# Nanobody mutations at the surface of a RelE/ParE family toxin

Target sequence: MLAREWDYYTAPGGGSPVAKELQKVKLSEWEVGRLDALLDLVADGMARPNIDFKYLRDGVSEVLIDGRDRTFRLFYADLGGGPLLLALHFISKKRQVDKRALDLAVKRLREWTKRHS

Starting nanobody sequence: QVQLQESGGGLVQAGGSLRLSCAASGHTSSIFAIGWFRQAPGKEREFVGAIKRRNGKTSYADSVKDRFTISRDNAKNTVYLEMNNLKPEDTAVYYCAALVSVLGNSRSADSYSYWGQGTQVTVSS

The predicted pose of the binder on its target:
């Protein structure tokens, strides 16, 4: 089975907004380890639907990472037919999905797809 | 900051073997993965393989799969590239590089922040 690879959305000007979002959250070592383990599960096809990840809409899914005091969401697309998992948007949130965050992830996926079609 | 130094390059006959080393120093705890890349004259730098620091998971380019093996010695902060059954098309300068982002694409050179100077591998026919 072909292993999937994570990459992240890059803006048309070449910047990496997802990398900046990760830096801004200032993840602890424990939080980084948990995120990394979940990303490996998704890439290896071992992640459990509706437990480790959930499809939302318009090609966008999320990995939900429960921290002790906070919740993180990584919005991503599984670009079927190839090895790429594309990270779209990363946020820290206490409980529920922000509609604006999902809308941004969908917008980034559409912009990226148009440039790579 | 992270510094990387490759060693172990040289001249070898086709079918032979070499082991390259990548010694890391500086803020090595920030390293997420070590990647190996190579560049032959007149060609683009290409991915060879990578190893993740946390769990030792490896990946390889199709052209070297089954011939090359990446391993590590965490006590020495050193990653190795064992190259077996070498072919003239493996002739290149080999670079190691450090990826310091949990979401970087390990196969893309653009994802790597720190690079060694390179070591020459020449495979004679």
């Amino acid at each position: 089975m072909l292993a999937r690879e994570w990459d992240y959305y890059t803006a048309p000007g070449g910047g990496s907004p997802v990398a900046k979002e990760l830096q801004k959250v200032k993840l602890s070592e424990w939080e980084v380890g948990r995120l990394d383990a979940l990303l490996d599960l998704v890439a290896d096809g071992m992640a459990r639907p509706n437990i480790d990840f959930k499809y939302l809409r318009d090609g966008v899914s999320e990995v939900l990472i429960d921290g002790r005091d906070r919740t993180f969401r990584l919005f991503y697309a599984d670009l079927g037919g190839g090895p790429l998992l594309l990270a779209l948007h990363f946020i820290s949130k206490k409980r529920q999905v922000d509609k604006r965050a999902l809308d941004l992830a969908v917008k980034r996926l559409r912009e990226w797809t148009k440039r790579h079609s | 900051q992270v510094q990387l130094q490759e060693s172990g390059g040289g001249l070898v006959q086709a079918g032979g073997s070499l082991r390259l080393s990548c010694a890391a120093s500086g803020h090595t705890s920030s390293i997420f993965a070590i990647g190996w890349f190579r560049q032959a004259p007149g060609k683009e730098r290409e991915f060879v393989g990578a190893i993740k620091r946390r769990n030792g998971k490896t990946s390889y380019a199709d052209s070297v799969k089954d011939r090359f093996t990446i391993s590590r010695d965490n006590a020495k902060n050193t990653v190795y590239l064992e190259m077996n059954n070498l072919k003239p098309e493996d002739t290149a300068v080999y670079y190691c590089a450090a990826l310091v982002s949990v979401l970087g694409n390990s196969r893309s050179a653009d994802s790597y922040s720190y690079w060694g100077q390179g070591t020459q591998v020449t495979v004679s026919s």

The target is a type II toxin-antitoxin RelE/ParE family toxin from Pseudonocardiaceae, or possibly one domain of it. The nanobody's CDR2 faces an acidic helical surface bearing target D36, D40 and D44. Its CDR3 reaches the target strand containing E5, D7 and Y8, along with nearby leucines. All structures and binding effects here, however plausible, are computed rather than measured.

Each trial is compared with the parent sequence, the best design up to that point. Mutations are always in the binder, and numbering runs sequentially along each chain rather than following an antibody scheme.

## Trial 1: L103K

L103 in CDR3 packs against target Y8, L22, L39 and L74. Looking at L103K, the predicted binding verdict is unfavorable. No reliable pose emerges, probably because burying a charge among these hydrophobic side chains is costly.

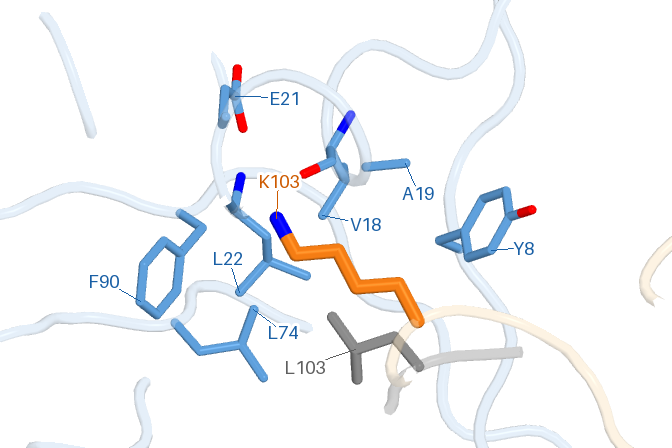
L103K overlaid on the parent's pose near target Y8, L22 and L74, with the old side chain gray, the new one orange and target residues blue. These views use one predicted model apiece and draw its polar contacts as dashes; a bond that most other predictions lack is treated as absent in the text.

## Trial 2: R54Y/K57F/N105F

In CDR2, R54 forms salt bridges with target D36 and D40, and K57 with D44. N105 in CDR3 hydrogen-bonds to target D7. With all three made aromatic, predicted binding worsens and placement becomes uncertain. The rings may suit these acidic partners poorly, but no single mutation can be blamed.

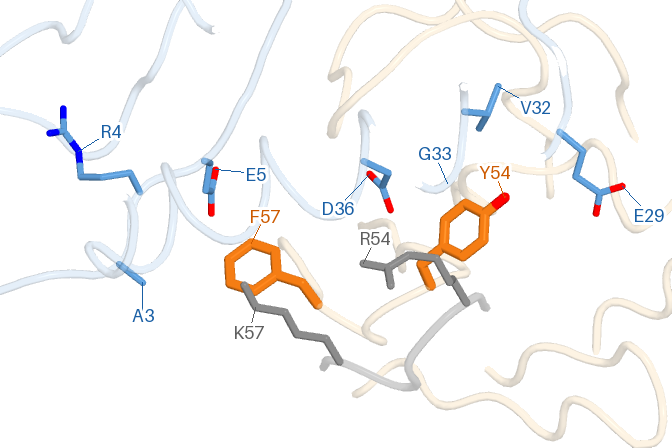
R54Y/K57F with target E5, E29, V32 and D36.

## Trial 3: S29T

S29 in CDR1 has no persistent target contact. Following S29T, predicted affinity is about maintained, and the parent sequence stays. Threonine only grazes target E29, apparently too lightly to matter.

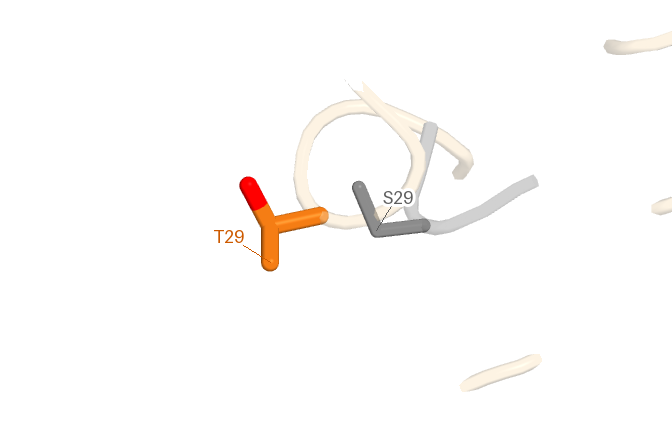
S29T, with no target residue near enough to draw.

## Trial 4: K52Y

K52 in CDR2 forms salt bridges with target D36 and D40. For K52Y, the computed verdict is unfavorable. The complex has no dependable pose, which suggests that pairing a positive charge with these aspartates helps anchor the loop.

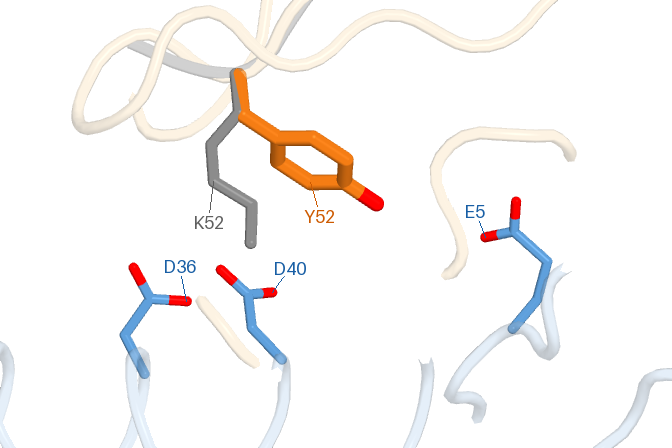
K52Y overlaid on the parent's pose, with target E5, D36 and D40.

## Trial 5: F32R

F32 in CDR1 rests against target D36. With F32R, predicted binding holds roughly steady, and the mutation is not kept. Arginine only brushes target V32 and D36, while the salt bridges from binder K52 to D36 and binder R107 to target E5 disappear. The contacts do not explain why these losses cost so little.

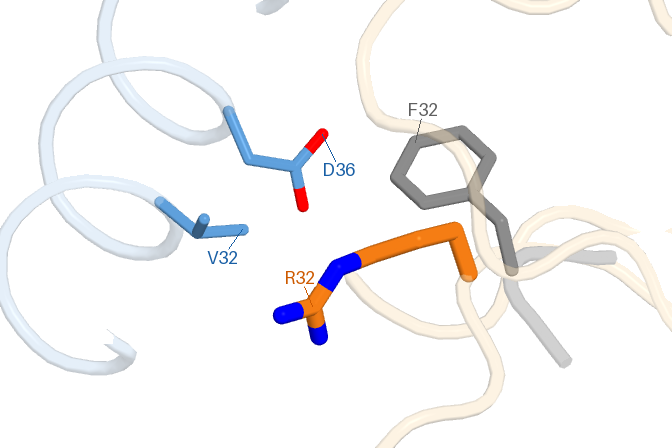
F32R beside target V32 and D36.

## Trial 6: S101I/V102W

In CDR3, S101 lightly touches target Y8, and V102 packs against L22, L35 and D36. Following S101I/V102W, modelled affinity is essentially unchanged, so the parent sequence stands. I101 makes no lasting contact, while W102 lies against target L22, L27, V32 and L35. This patch seems to have room for a larger hydrophobic group, although the pair brings no net gain.

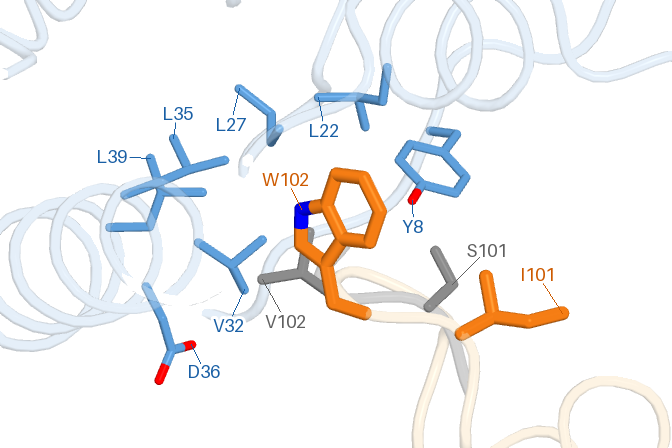
S101I/V102W with target Y8, L22, L27, V32 and L35.

## Trial 7: S59E/V102P

S59 in CDR2 has no stable contact, whereas V102 sits against target L22, L35 and D36. Looking at S59E/V102P, the predicted verdict is unfavorable, with no well-defined pose. Proline could distort CDR3, or glutamate could be repelled by the acidic surface.

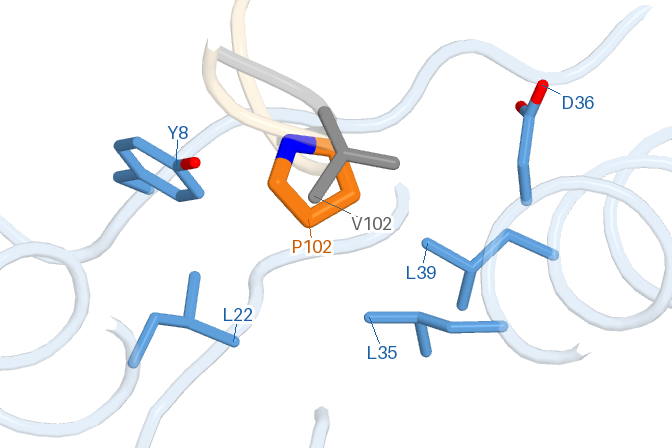
V102P with target L22, L35, D36 and L39.

## Trial 8: S101K/L103I/S106D

Within CDR3, S101 skims target Y8, L103 occupies the hydrophobic pocket around L22, L39 and L74, and S106 has no regular partner. Predicted binding worsens with S101K/L103I/S106D, and the binder cannot be placed reliably. Isoleucine's different branching may fit the pocket less well, though either new charge could also be responsible.

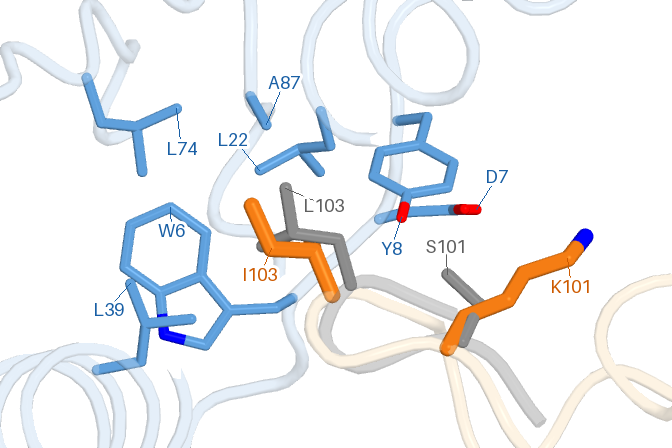
S101K/L103I with target D7, Y8, L22, L39 and L74.

## Trial 9: R54L/S111R

R54 packs against target D36 and A37 and forms salt bridges with D36 and D40. S111 in CDR3 has no persistent contact. Following R54L/S111R, predicted affinity increases greatly, and this design becomes the parent sequence.

L54 packs against target V32, while R111 lies against D7 and Y8 and forms a salt bridge with D7. Nearby, binder F32 gains contact with target V32, R53 pairs with target E29, and N55 hydrogen-bonds to target D36. The gain may reflect a better seated CDR2, a new CDR3 anchor, or both.

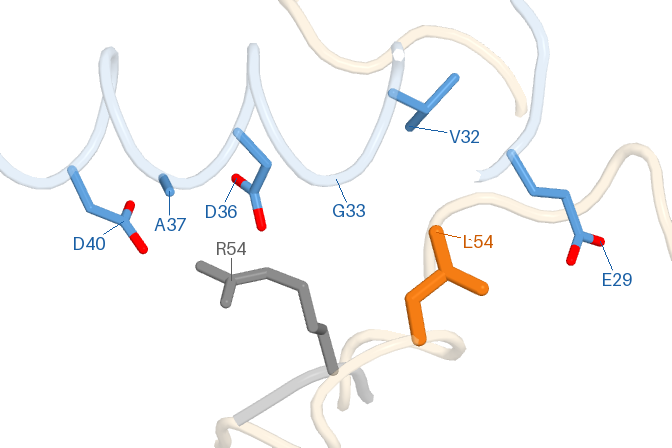
R54L with target E29, V32, D36 and D40.

## Trial 10: R111I

R111 pairs with target D7 and packs against Y8. For R111I, the computed verdict is strongly unfavorable. Isoleucine touches target Y8 and S16 but cannot form the salt bridge. New hydrogen bonds appear elsewhere, yet binder R53 loses target E29 and L54 loses V32. This single mutation suggests that the arginine helps hold the wider interface in position.

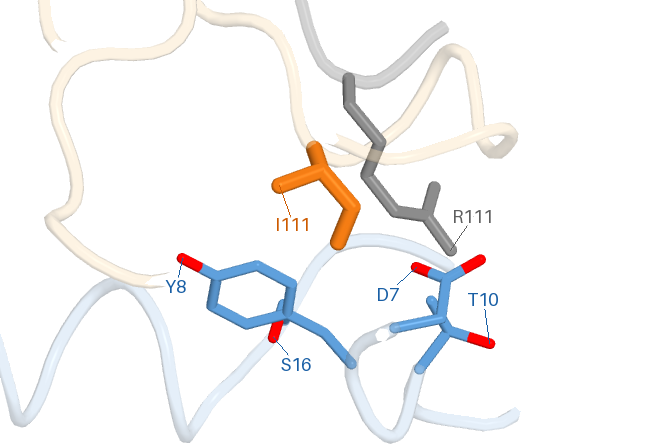
R111I with target D7, Y8, T10 and S16.

## Trial 11: K52R/L103M/R111Y

K52 pairs with target D36 and D40, and R111 with D7. L103 now contacts target W6, L22, L39, L74 and A87. With K52R/L103M/R111Y, predicted binding worsens sharply and no credible pose is found. Removing the charge at 111 could be enough, as in trial 10, so the two conservative mutations cannot be judged separately.

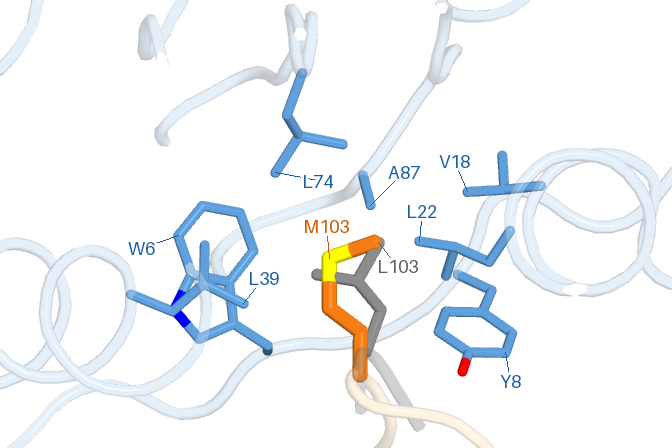
L103M among target W6, L22, L39, L74 and A87.

## Trial 12: S29L/L54F/L103S

S29 grazes target E29, L54 rests on V32, and L103 fills the pocket. Following S29L/L54F/L103S, modelled affinity decreases steeply, and the pose is unresolved. A small polar serine would leave the pocket underfilled, a likely cause, although the other mutations may contribute.

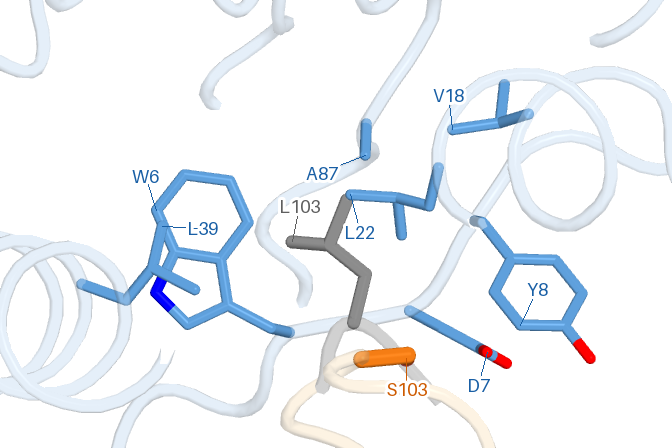
L103S overlaid on the parent's pose, with target W6, L22, L39 and A87.

## Trial 13: R53K/G104L

R53 in CDR2 forms a salt bridge with target E29, and G104 in CDR3 lightly touches W6, D7 and Y8. Looking at R53K/G104L, the predicted verdict is strongly unfavorable.

K53 keeps the charge but has no steady partner. L104 packs against target Y8, while binder V102 loses target L22, N105 loses its backbone hydrogen bond to D7, and R111 loses Y8. Lysine may lack the necessary reach, and leucine may push CDR3 out of place.

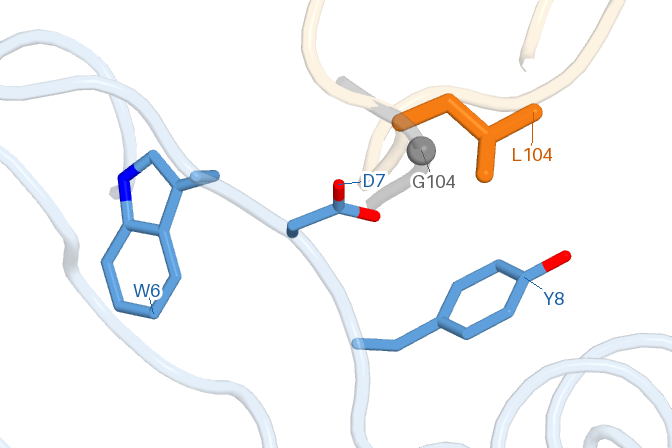
G104L beside target W6, D7 and Y8.

## Trial 14: S29T/G104A/S108L

S29 is in marginal contact with target E29, G104 skims W6, D7 and Y8, and S108 in CDR3 has no lasting partner. With S29T/G104A/S108L, predicted binding improves, and all three mutations pass into the parent sequence.

A104 packs against target Y8, while T29 and L108 only brush target E29 and D7, respectively. Binder L103 loses contact with target W6, and R111 packs less against D7. Alanine may add contact and stiffen the loop without crowding it, but its effect is not isolated.

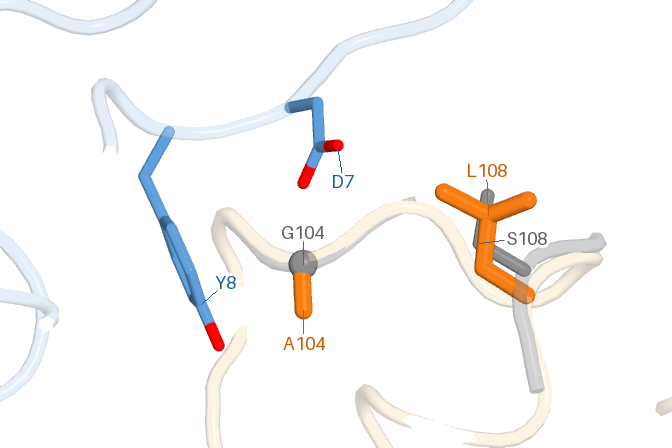
G104A/S108L near target D7 and Y8.

## Trial 15: S101N

S101 makes only slight contact with target Y8 and L22. Following S101N, predicted affinity increases, and the mutation is carried forward. Asparagine packs against Y8, and binder R107 gains packing against target E5. The somewhat larger, neutral side chain probably fits the tyrosine more closely.

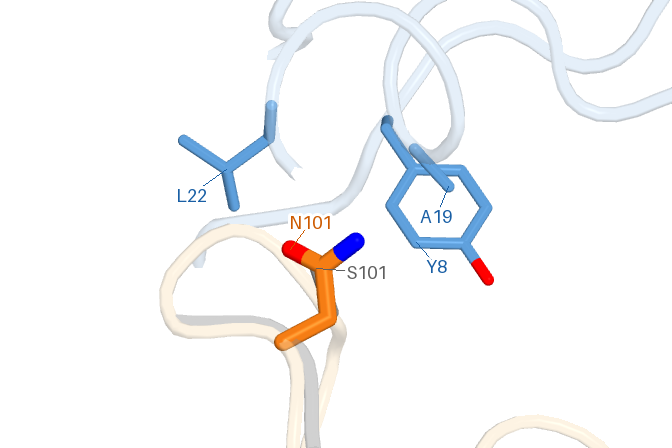
S101N with target Y8, A19 and L22.

## Trial 16: L54Y/V102W

L54 packs against target E29 and V32, and V102 against L35 and D36. For L54Y/V102W, the computed verdict is strongly unfavorable.

Y54 keeps the same partners, and W102 reaches target L22, L27, L35 and L39. Binder N55 shifts its hydrogen bond from target D36 to D40, K57 loses its salt bridge with D40, and N105 loses its hydrogen bond to E5. Although L103 gains contacts with target W6 and D7, the two rings may unsettle the polar network. W102 was tolerated in trial 6, which casts some suspicion on Y54, but the parent sequence differed then.

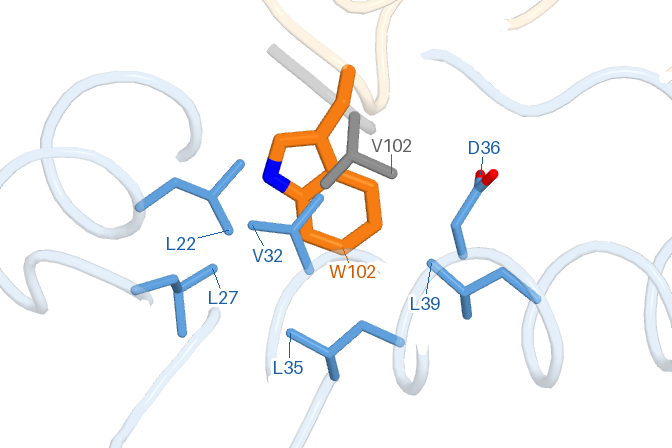
V102W with target L22, L27, L35 and L39.

## Trial 17: T29V/L103I/N105Q

T29 grazes target E29, and L103 packs against L22, L39, L74 and A87. N105 hydrogen-bonds to target E5, W6 and D7, the latter two through its backbone. With T29V/L103I/N105Q, predicted binding worsens greatly.

V29 remains peripheral. I103 trades target L39 for D7, and Q105 loses the backbone pairing with W6. Binder N101 and R107 also lose their packing against target Y8 and E5, respectively. Small shape changes at 103 or 105 plausibly shift CDR3 along the strand.

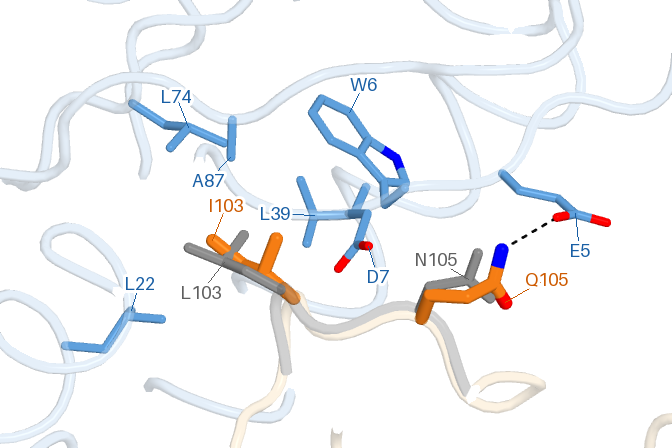
L103I/N105Q with target E5, W6, D7, L22 and L39.

## The resulting design and what the target favors

The best design comes from trial 15 and carries S29T/R54L/S101N/G104A/S108L/S111R. Its modelled interface is confident, and its predicted binding is far better than that of the starting nanobody.

Final sequence: QVQLQESGGGLVQAGGSLRLSCAASGHTTSIFAIGWFRQAPGKEREFVGAIKRLNGKTSYADSVKDRFTISRDNAKNTVYLEMNNLKPEDTAVYYCAALVNVLANSRLADRYSYWGQGTQVTVSS

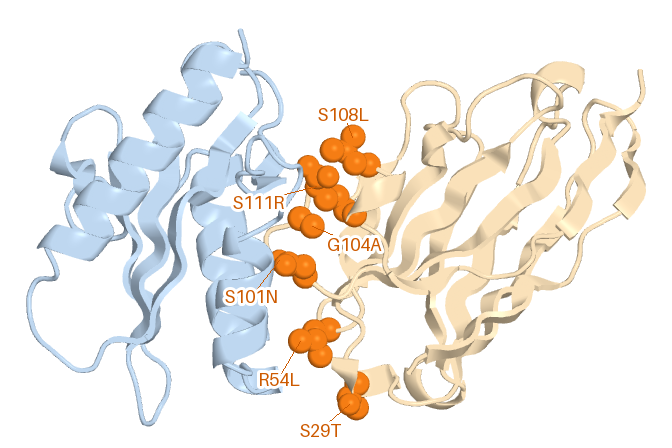
The final complex, with the target pale blue, the binder pale orange and side chains that differ from the start shown as orange spheres.

The predictions favor a hydrophobic anchor flanked by positive charges. Binder L103 fills the pocket formed by target L22, L39, L74 and A87, with V102 alongside on L35. Every design that replaces L103 fares worse, although only lysine is tried alone.

Single mutations support lysine at binder position 52, facing target D36 and D40, and arginine at 111, facing D7 and Y8. Binder R53, K57 and R107 supply further salt bridges to target E29, D40/D44 and E5, respectively. Position 54 can do without a charge: the best design has leucine there, sharing target V32 with binder F32.

Along the target strand, the predictions favor compact residues, with binder N101 and A104 against Y8 and N105 hydrogen-bonded to E5, W6 and D7. They argue against putting a charge in the pocket or removing the charge at 52 or 111. Aromatics at 54, proline at 102 and leucine at 104 also appear best avoided, though each is seen only alongside other mutations.